Target, a pentatricopeptide repeat-containing protein (At5g10690-like, isoform X2) from Lolium perenne: MRRANALVAHFRQVLYEGQSVLLYNLLMKGYIKSNFPLGALTVKDEILRQGLKPDRLTYNTIIFACVKSEEIEKAFQFLKDMKEEAKRDGNPELLPDAVTYTTLLKLLKHVAGFRK
Starting design, an antibody Fv with its heavy and light variable domains: VH: QVQLTESGPGLVAPSQSLSITCTVSGFSLTSDAVHWVRQPPGKGLEWLVVIFADGSALYNSALKSRLSISKDNSKSQVFLKMNSLQTDDTAMYYCARDDIMDYWGQGTTLTVSS VL: DIELTQSPATLSVTPGDSVSLSCRASQSVFIFLHWYQQKSHESPRLLIKYAMILESGIPSRFSGSGSGTDFTLSINSVETEDFGMYFCQQDGGLLDTFGGGTKLEIK

Folding the sequences together gives this model.
């Protein structure tokens, strides 16, 4: 249960100074590969706690984690958050992209006839 | 059940300001965005503005200088203001819920005429 | 702004016909394209979200397809209640935009 935070603390110790959202995104992928996809959600909270801003890869990874966990409503909520943040900040680099689309297609194919 | 209801002055003279209200129920303004969309008689839909759950807003670039939006979360009301009205601002004005606009109000007609 | 071009502007059909309505975006919106129906004197109604997902309560004769820049709304066996205006809308860019609409009318 606390391995996510321990891994985050470890990465910070090793890569002190110049640390970026990139390292947290890699940790999120590690949770997913370890069959612990919901752990990725705690990493997003840590990104914010460190004063960093989630990027497109952060959102795509967390949406994928939700899809893998069959957390369909959470996946769409993160998609909504991603779009809204991009719009609020005027930041086209945060808009959903081809990876976002591919991830959502896996959801649609997994839940045939999804209508929510 | 989600409902949105627009209310406004109906008839306004040119150069004056529009103030219209969207009253919502069945959802919280702290959770979902609300859009304003207008439709001139016999014409298509024009997106105007969105106000997000956090109170920030994004405006149609062509109309940004004349539009402002605000809300009162506790009263479940969203307020649209448009300045310097002209006759081509005559339209039906709708509010709609969420990023995909899954629920719409019935609309309120604004006529700008001298 | 991402421009949406709908064609044809008007479709005249007989009930029972099957039709396809086109929406083309000036740049890719991936699947972030939605379809609305507006009958005479009514508010718009969401039909299709994310290019292909049928909104709850919408008859199964409606379907959507496409991604990127080219999108199609299909109506299999048009019913008399289907006549009206159809609009596409995108939210894949920073600002939302609507297409100009297609009028579906009785022949």
């Amino acid at each position: 249960m606390r391995r996510a935070n321990a891994l985050v603390a470890h990465f910070r110790q090793v890569l002190y100074e110049g640390q970026s959202v990139l390292l947290y995104n890699l940790l999120m992928k590690g949770y997913i590969k370890s069959n612990f996809p919901l752990g990725a959600l705690t990493v997003k909270d840590e990104i914010l706690r460190q004063g960093l801003k989630p990027d497109r890869l952060t959102y795509n990874t967390i949406i994928f984690a939700c899809v893998k966990s069959e957390e369909i409503e959470k996946a769409f909520q993160f998609l909504k958050d991603m779009k809204e943040e991009a719009k609020r900040d005027g930041n086209p680099e945060l808009l959903p992209d081809a990876v976002t689309y591919t991830t959502l297609l896996k959801l649609l194919k997994h839940v045939a006839g999804f209508r929510k | 059940q989600v409902q949105l209801t627009e209310s406004g002055p109906g008839l306004v003279a040119p150069s004056q300001s529009l103030s219209i209200t969207c009253t919502v129920s069945g959802f919280s303004l702290t959770s979902d965005a609300v859009h304003w969309v207008r439709q001139p008689p016999g014409k298509g839909l024009e997106w105007l503005v969105v106000i997000f759950a956090d109170g920030s807003a994004l405006y149609n670039s062509a109309l940004k200088s004349r539009l402002s939006i605000s809300k009162d979360n506790s009263k479940s009301q969203v307020f649209l203001k448009m300045n310097s009205l002209q006759t081509d601002d005559t339209a039906m004005y709708y509010c709609a819920r969420d990023d995909i606009m899954d629920y719409w109000g019935q609309g309120t007609t604004l006529t700008v005429s001298s | 702004d991402i421009e949406l071009t709908q064609s044809p502007a008007t479709l005249s059909v007989t009930p029972g016909d099957s039709v396809s309505l086109s929406c083309r975006a000036s740049q890719s919106v991936f699947i972030f394209l939605h379809w609305y129906q507006q009958k005479s004197h009514e508010s718009p109604r969401l039909l299709i979200k994310y290019a292909m997902i049928l909104e709850s309560g919408i008859p199964s004769r409606f379907s959507g397809s496409g991604s990127g820049t080219d999108f199609t709304l299909s109506i299999n066996s048009v019913e008399t209640e289907d006549f009206g205006m159809y609009f596409c809308q995108q939210d894949g860019g920073l600002l939302d935009t609507f297409g100009g609409g297609t009028k579906l009318e009785i022949k």

Residues are numbered sequentially along each chain, so the numbers may differ from standard antibody schemes. All structures and outcomes here are computed: they reflect how a model judges each interface, and nothing has been measured.

The site on the target has two characters. One part is strongly basic, with K80, K83, K87 and R88 on helices and a single acid, E84, among them. The other is greasier: F76, L79, Y101, L104, L108 and V111, bordered by a loop running from G90 to D97. The starting antibody divides the work. Heavy D32 and D98 form salt bridges with target K80, heavy D99 with K83, and heavy D54 with R88, while heavy F52 lies against E84, K87 and R88. The light chain adds D91 and D96, paired with K83 and K87, but mostly offers hydrophobic side chains: F30, I31, F32, Y50, M52, I53, L54 and L94.

In each round, an edit is made to the template, meaning the best design so far.

## Round 1: light L94V

Q: Light L94 sits in CDR-L3. What happens when L94V trims it to a smaller hydrophobic residue?

A: The modelled interface deteriorates sharply, and the template stays as it is. L94 rests against G90, P92 and L95 in the target's loop. V94 is not placed with confidence, so its contacts can't be read. A likely reason is that valine is too short to cover the same loop surface.

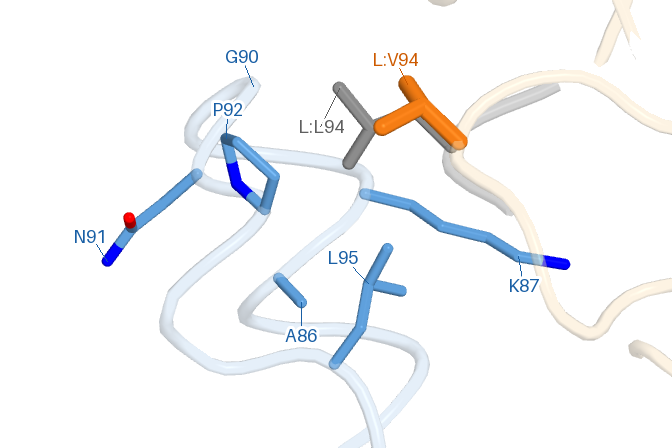
Light L94V, with target residues A86, K87, G90, N91, P92 and L95; the old side chain is gray, the new one orange and the target blue. The close-ups each come from a single predicted structure, whose polar contacts are dashed; a bond that most other predictions lack is treated as absent in the text.

## Round 2: light I31V

Q: Light I31 is in CDR-L1. How does I31V, another small trim of a hydrophobic residue, affect the design?

A: This edit is predicted to improve binding, and V31 joins the template. I31 touches target Y101 alone, whereas V31 reaches both Y101 and L108. Perhaps the slimmer side chain settles more easily among these hydrophobic neighbours.

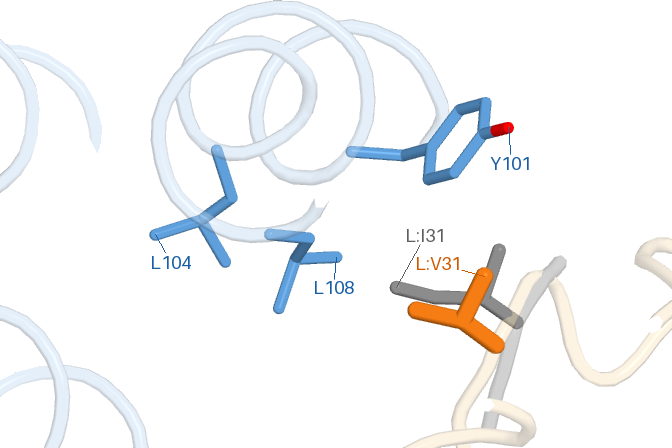
Light I31V beside target residues Y101, L104 and L108.

## Round 3: heavy S31D and light G92W

Q: Two edits arrive together: S31D in CDR-H1 adds a negative charge, and G92W in CDR-L3 puts a large aromatic where there was no side chain. What does the pair do?

A: Predicted binding is much weaker, and neither edit is kept. Before the change, heavy S31 has only a slight contact with target K80, and light G92 only a slight one with L95. Neither new residue is positioned confidently. An acid near a lysine looks sensible on charge alone, so the bulk of tryptophan may be the problem, but the round can't separate the two edits.

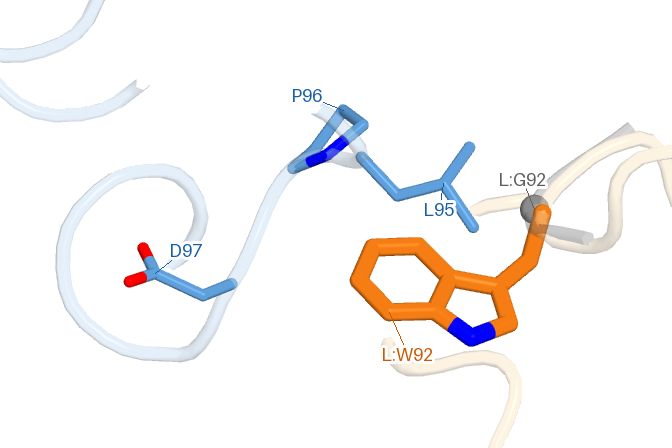
Light G92W, with target residues L95, P96 and D97.

## Round 4: light L54W

Q: Light L54 lies in CDR-L2, at the edge of the interface. Does L54W, which brings in a much larger aromatic side chain, change the prediction?

A: Hardly at all: the edit comes out level with the template, which is left unchanged. In the template, the backbone of L54 makes a hydrogen bond to target R115. W54 instead lays its side chain against R115 and K116. One contact seems to be traded for another of similar worth.

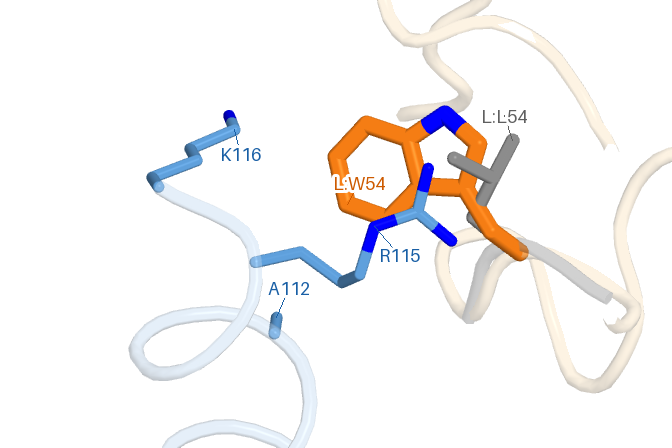
Light L54W near target residues A112, R115 and K116.

## Round 5: heavy F52E

Q: Heavy F52 is in CDR-H2, facing the basic side of the site. What if F52E swaps the aromatic ring for an acid?

A: The design is predicted to bind far more weakly, so F52 stays. The phenylalanine lies against target E84 and R88, and E52 has no reliable position in the model. An acid might be expected to suit R88, but it also gives up the broad surface of the ring and brings negative charge towards E84. That loss probably outweighs any gain.

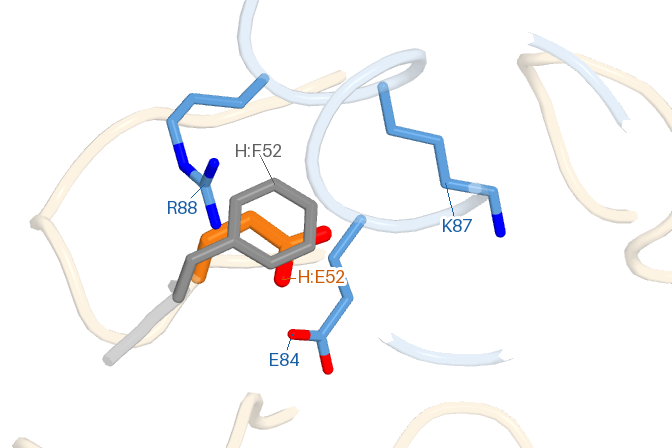
Heavy F52E, with target residues E84, K87 and R88.

## Round 6: light L94V again

Q: L94V returns, this time on a template that carries V31. Does the new background alter the result?

A: No, the modelled interface again deteriorates by a wide margin, and L94 is retained. Now V94 can be seen: it only grazes target K87 and L95, where L94 covers G90, P92 and L95. Heavy D99 also loses its packing against K80. The shorter side chain again appears to leave the loop poorly covered.

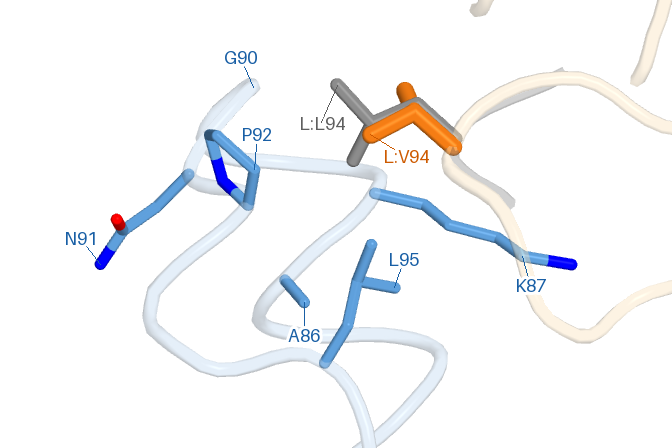
Light L94V on the newer template, with target residues A86, K87, G90, N91, P92 and L95.

## Round 7: heavy L58N and light G92L

Q: Another pair: L58N makes a CDR-H2 position polar, while G92L gives a CDR-L3 glycine a hydrophobic side chain. Where does the design go?

A: It is predicted to bind more tightly, and both edits enter the template. Heavy L58 packs on target K87, but N58 touches it only lightly. Light L92 gains packing on P96, where G92 had just a slight contact with L95. Elsewhere, light V31 and Y50 both reach L104, while light I53 loses V111 and L94 loses P92. The new hydrophobic contact at P96 is a plausible contributor, but the edits were never tested apart.

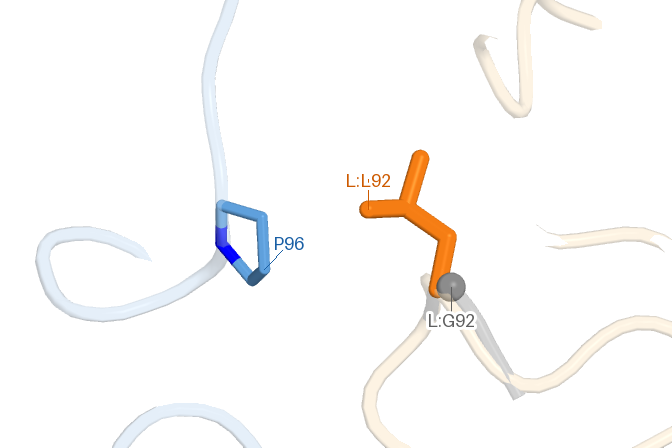
Light G92L beside target residue P96.

## Round 8: light F32L and light I53M

Q: F32L replaces an aromatic in CDR-L1, and I53M puts a longer, more flexible side chain in CDR-L2. What do they do together?

A: Together they weaken predicted binding severely, and the template keeps F32 and I53. F32 spans target L79, K83, P96 and L104, but L32 holds only P96. M53 actually gains, adding F76 and V111 to the L108 contact of I53. The losses at position 32 therefore look the more likely cause, though this round alone can't prove it.

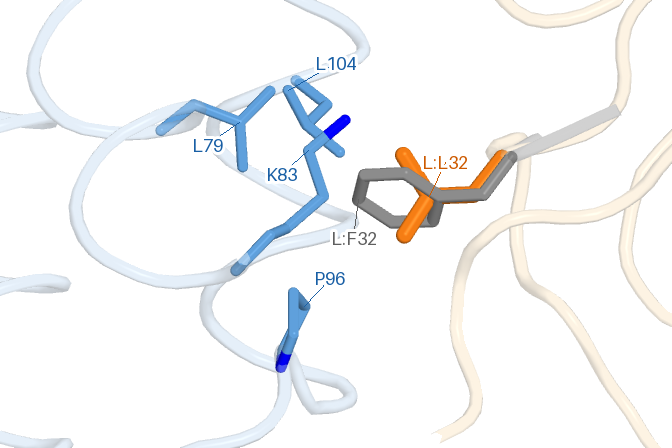
Light F32L, with target residues L79, K83, P96 and L104.

## Round 9: light F30I

Q: Light F30 is close by in CDR-L1. Can F30I, hydrophobic but not aromatic, take its place?

A: Not according to the model, which predicts much weaker binding; F30 remains. The phenylalanine packs on target D97, A98 and Y101, while I30 can't be placed with confidence. Isoleucine lacks the flat aromatic face that may suit this surface, especially Y101.

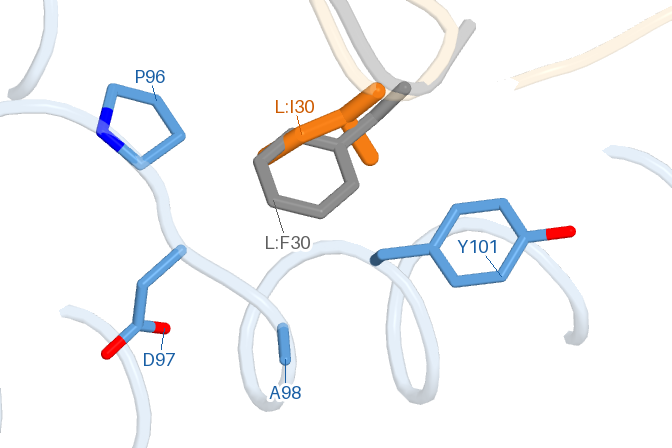
Light F30I near target residues P96, D97, A98 and Y101.

## Round 10: heavy S56G

Q: Heavy S56 is in CDR-H2. What follows when S56G removes its side chain altogether?

A: The modelled interface improves, and G56 becomes part of the template. The position itself has only a slight contact with target R88, before and after. The differences lie around it: heavy D54 now packs on R88, heavy N58 packs on K87, and light L94 regains P92. Glycine may give the loop the freedom to settle closer, but that is an inference.

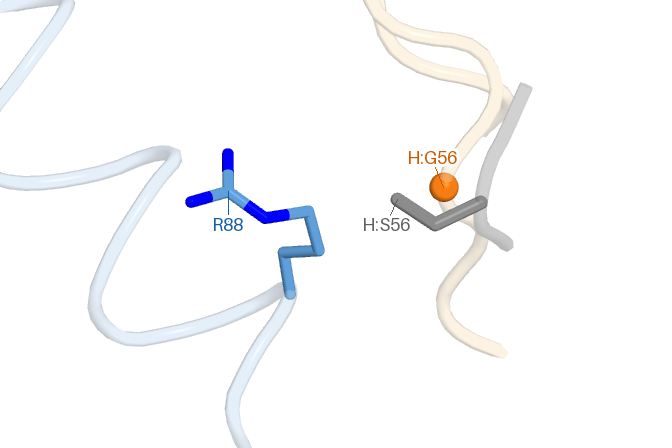
Heavy S56G beside target residue R88.

## Round 11: light F32G

Q: F32G tests position 32 on its own, leaving no side chain. How much does the design depend on that ring?

A: Noticeably: predicted binding is weaker, and F32 stays. G32 keeps only a faint contact, with target Y101, in place of L79, K83, P96 and L104. Light V31 and Y50 also lose L104, and heavy N58 loses K87. Light Y50 gains a hydrogen bond to K83 and light L92 gains Y101, but these don't seem to make up for the missing aromatic surface.

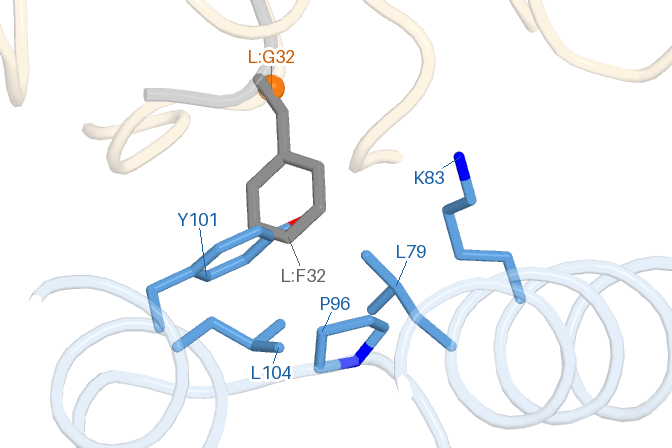
Light F32G, with target residues L79, K83, P96, Y101 and L104.

## Round 12: light F32L and light L94S

Q: F32L comes back in CDR-L1, now paired with L94S, which makes the CDR-L3 position small and polar. What is the result?

A: Binding is predicted to be heavily impaired, and both edits are dropped. Neither L32 nor S94 has a trustworthy position. The template loses F32's broad packing and L94's hold on target G90, P92 and L95 at once. Serine is a poor hydrophobic substitute, but the damage can't be divided between the two.

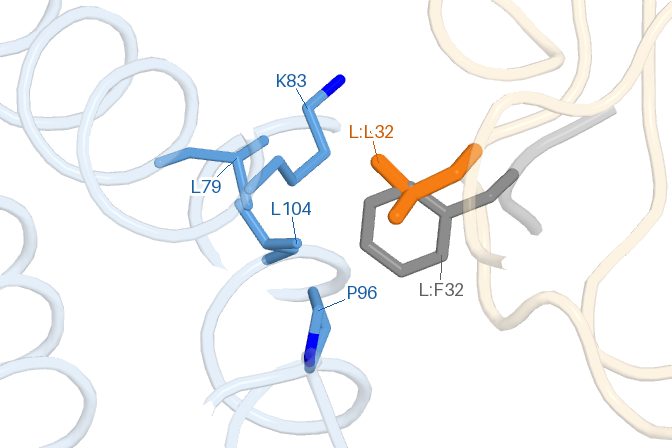
Light F32L on the later template, with target residues L79, K83, P96 and L104.

## Round 13: heavy A33S

Q: Heavy A33 lies in CDR-H1. Does A33S, a small step towards polarity, matter?

A: It makes essentially no difference, and A33 stays in the template. Both residues touch target E84 only slightly. Heavy D99 loses its packing on K80, without visible cost to the prediction. So small a change at a marginal contact may simply have little to act on.

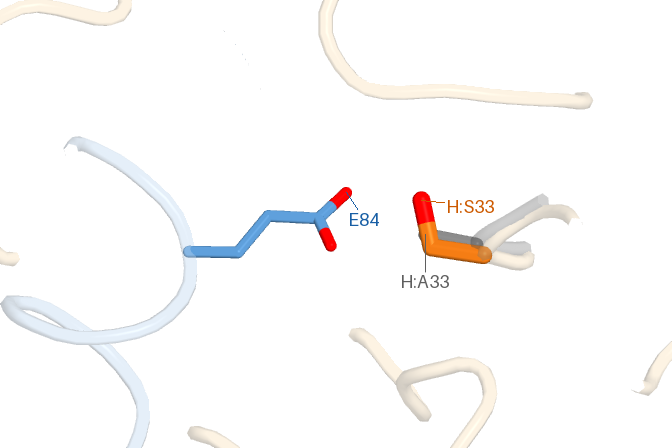
Heavy A33S beside target residue E84.

## Round 14: light L92Y and light L94V

Q: Two CDR-L3 edits are combined: L92Y adds an aromatic with a hydroxyl group, and L94V shortens its neighbour. How does the loop cope?

A: Badly: the modelled interface becomes much worse, and both leucines are kept. L92 had packed on target P96, and L94 on G90, P92 and L95, but neither replacement is confidently placed. L94V was already harmful alone in two rounds, so it may explain much of this. The effect of L92Y remains unknown.

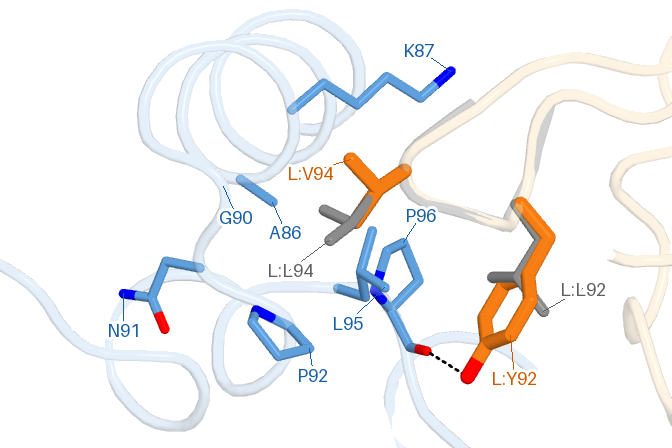
Light L92Y and L94V, with target residues A86, K87, G90, N91, P92, L95 and P96.

## Round 15: light I53M

Q: I53M now stands alone in CDR-L2. What does it do without F32L beside it?

A: Predicted binding is about the same, so the template keeps I53. M53 adds target F76 and V111 to L108, light M52 gains L108, and light Y50 gains a hydrogen bond to K83. The contacts don't explain why these additions bring no benefit. The result does strengthen the suspicion that F32L did the harm in round 8, although the template has changed since.

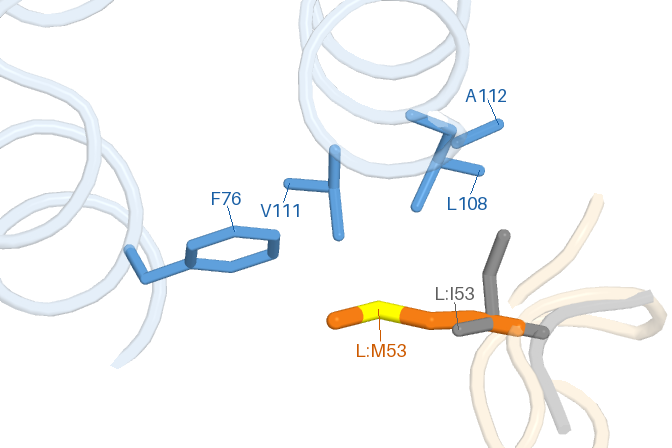
Light I53M, with target residues F76, L108, V111 and A112.

## The final design

The best design overall is the template from round 10, carrying heavy L58N and S56G with light I31V and G92L. It is predicted to bind far more tightly than the starting design, and its modelled interface is confident.

Final design: VH: QVQLTESGPGLVAPSQSLSITCTVSGFSLTSDAVHWVRQPPGKGLEWLVVIFADGGANYNSALKSRLSISKDNSKSQVFLKMNSLQTDDTAMYYCARDDIMDYWGQGTTLTVSS VL: DIELTQSPATLSVTPGDSVSLSCRASQSVFVFLHWYQQKSHESPRLLIKYAMILESGIPSRFSGSGSGTDFTLSINSVETEDFGMYFCQQDLGLLDTFGGGTKLEIK

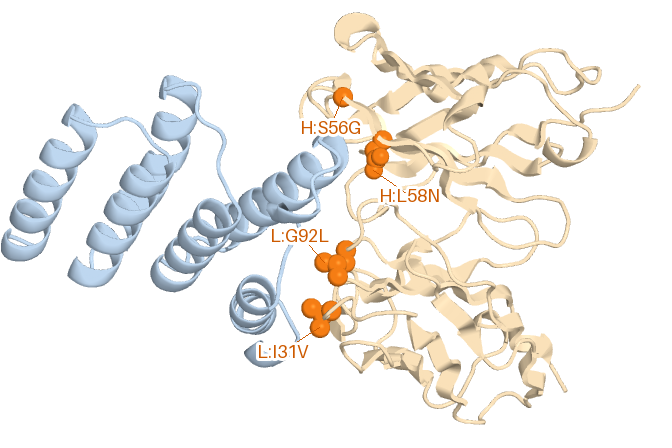
The whole final complex, with the target pale blue, the binder pale orange, and the side chains that differ from the start shown as orange spheres.

## What this target wants from a binder

The predictions favor aromatic side chains at light F30 and F32 and at heavy F52. Isoleucine at 30 and glutamate at 52 do great harm, glycine at 32 does plain harm, and leucine at 32 appears only in failing pairs. Light 94 should stay leucine: valine fails each time, twice alone, and serine fails in a pair.

Light 31 favors valine over isoleucine, and heavy 56 favors glycine over serine. Leucine at light 92 and asparagine at heavy 58 arrived together, so their separate worth is unknown. Tryptophan and tyrosine at 92 were seen only in failing pairs, which calls for caution rather than a rule. Light 53 and 54 and heavy 33 tolerate the edits tried.

The acids facing the basic patch, heavy D32, D54, D98 and D99 with light D91 and D96, were never edited. Their salt bridges with target K80, K83, K87 and R88 make them sensible to keep, on charge grounds. More acid is not automatically better, since target E84 sits among those lysines. What to avoid, above all, is shortening or removing the hydrophobic side chains that cover the loop from G90 to P96 and the neighbouring helices.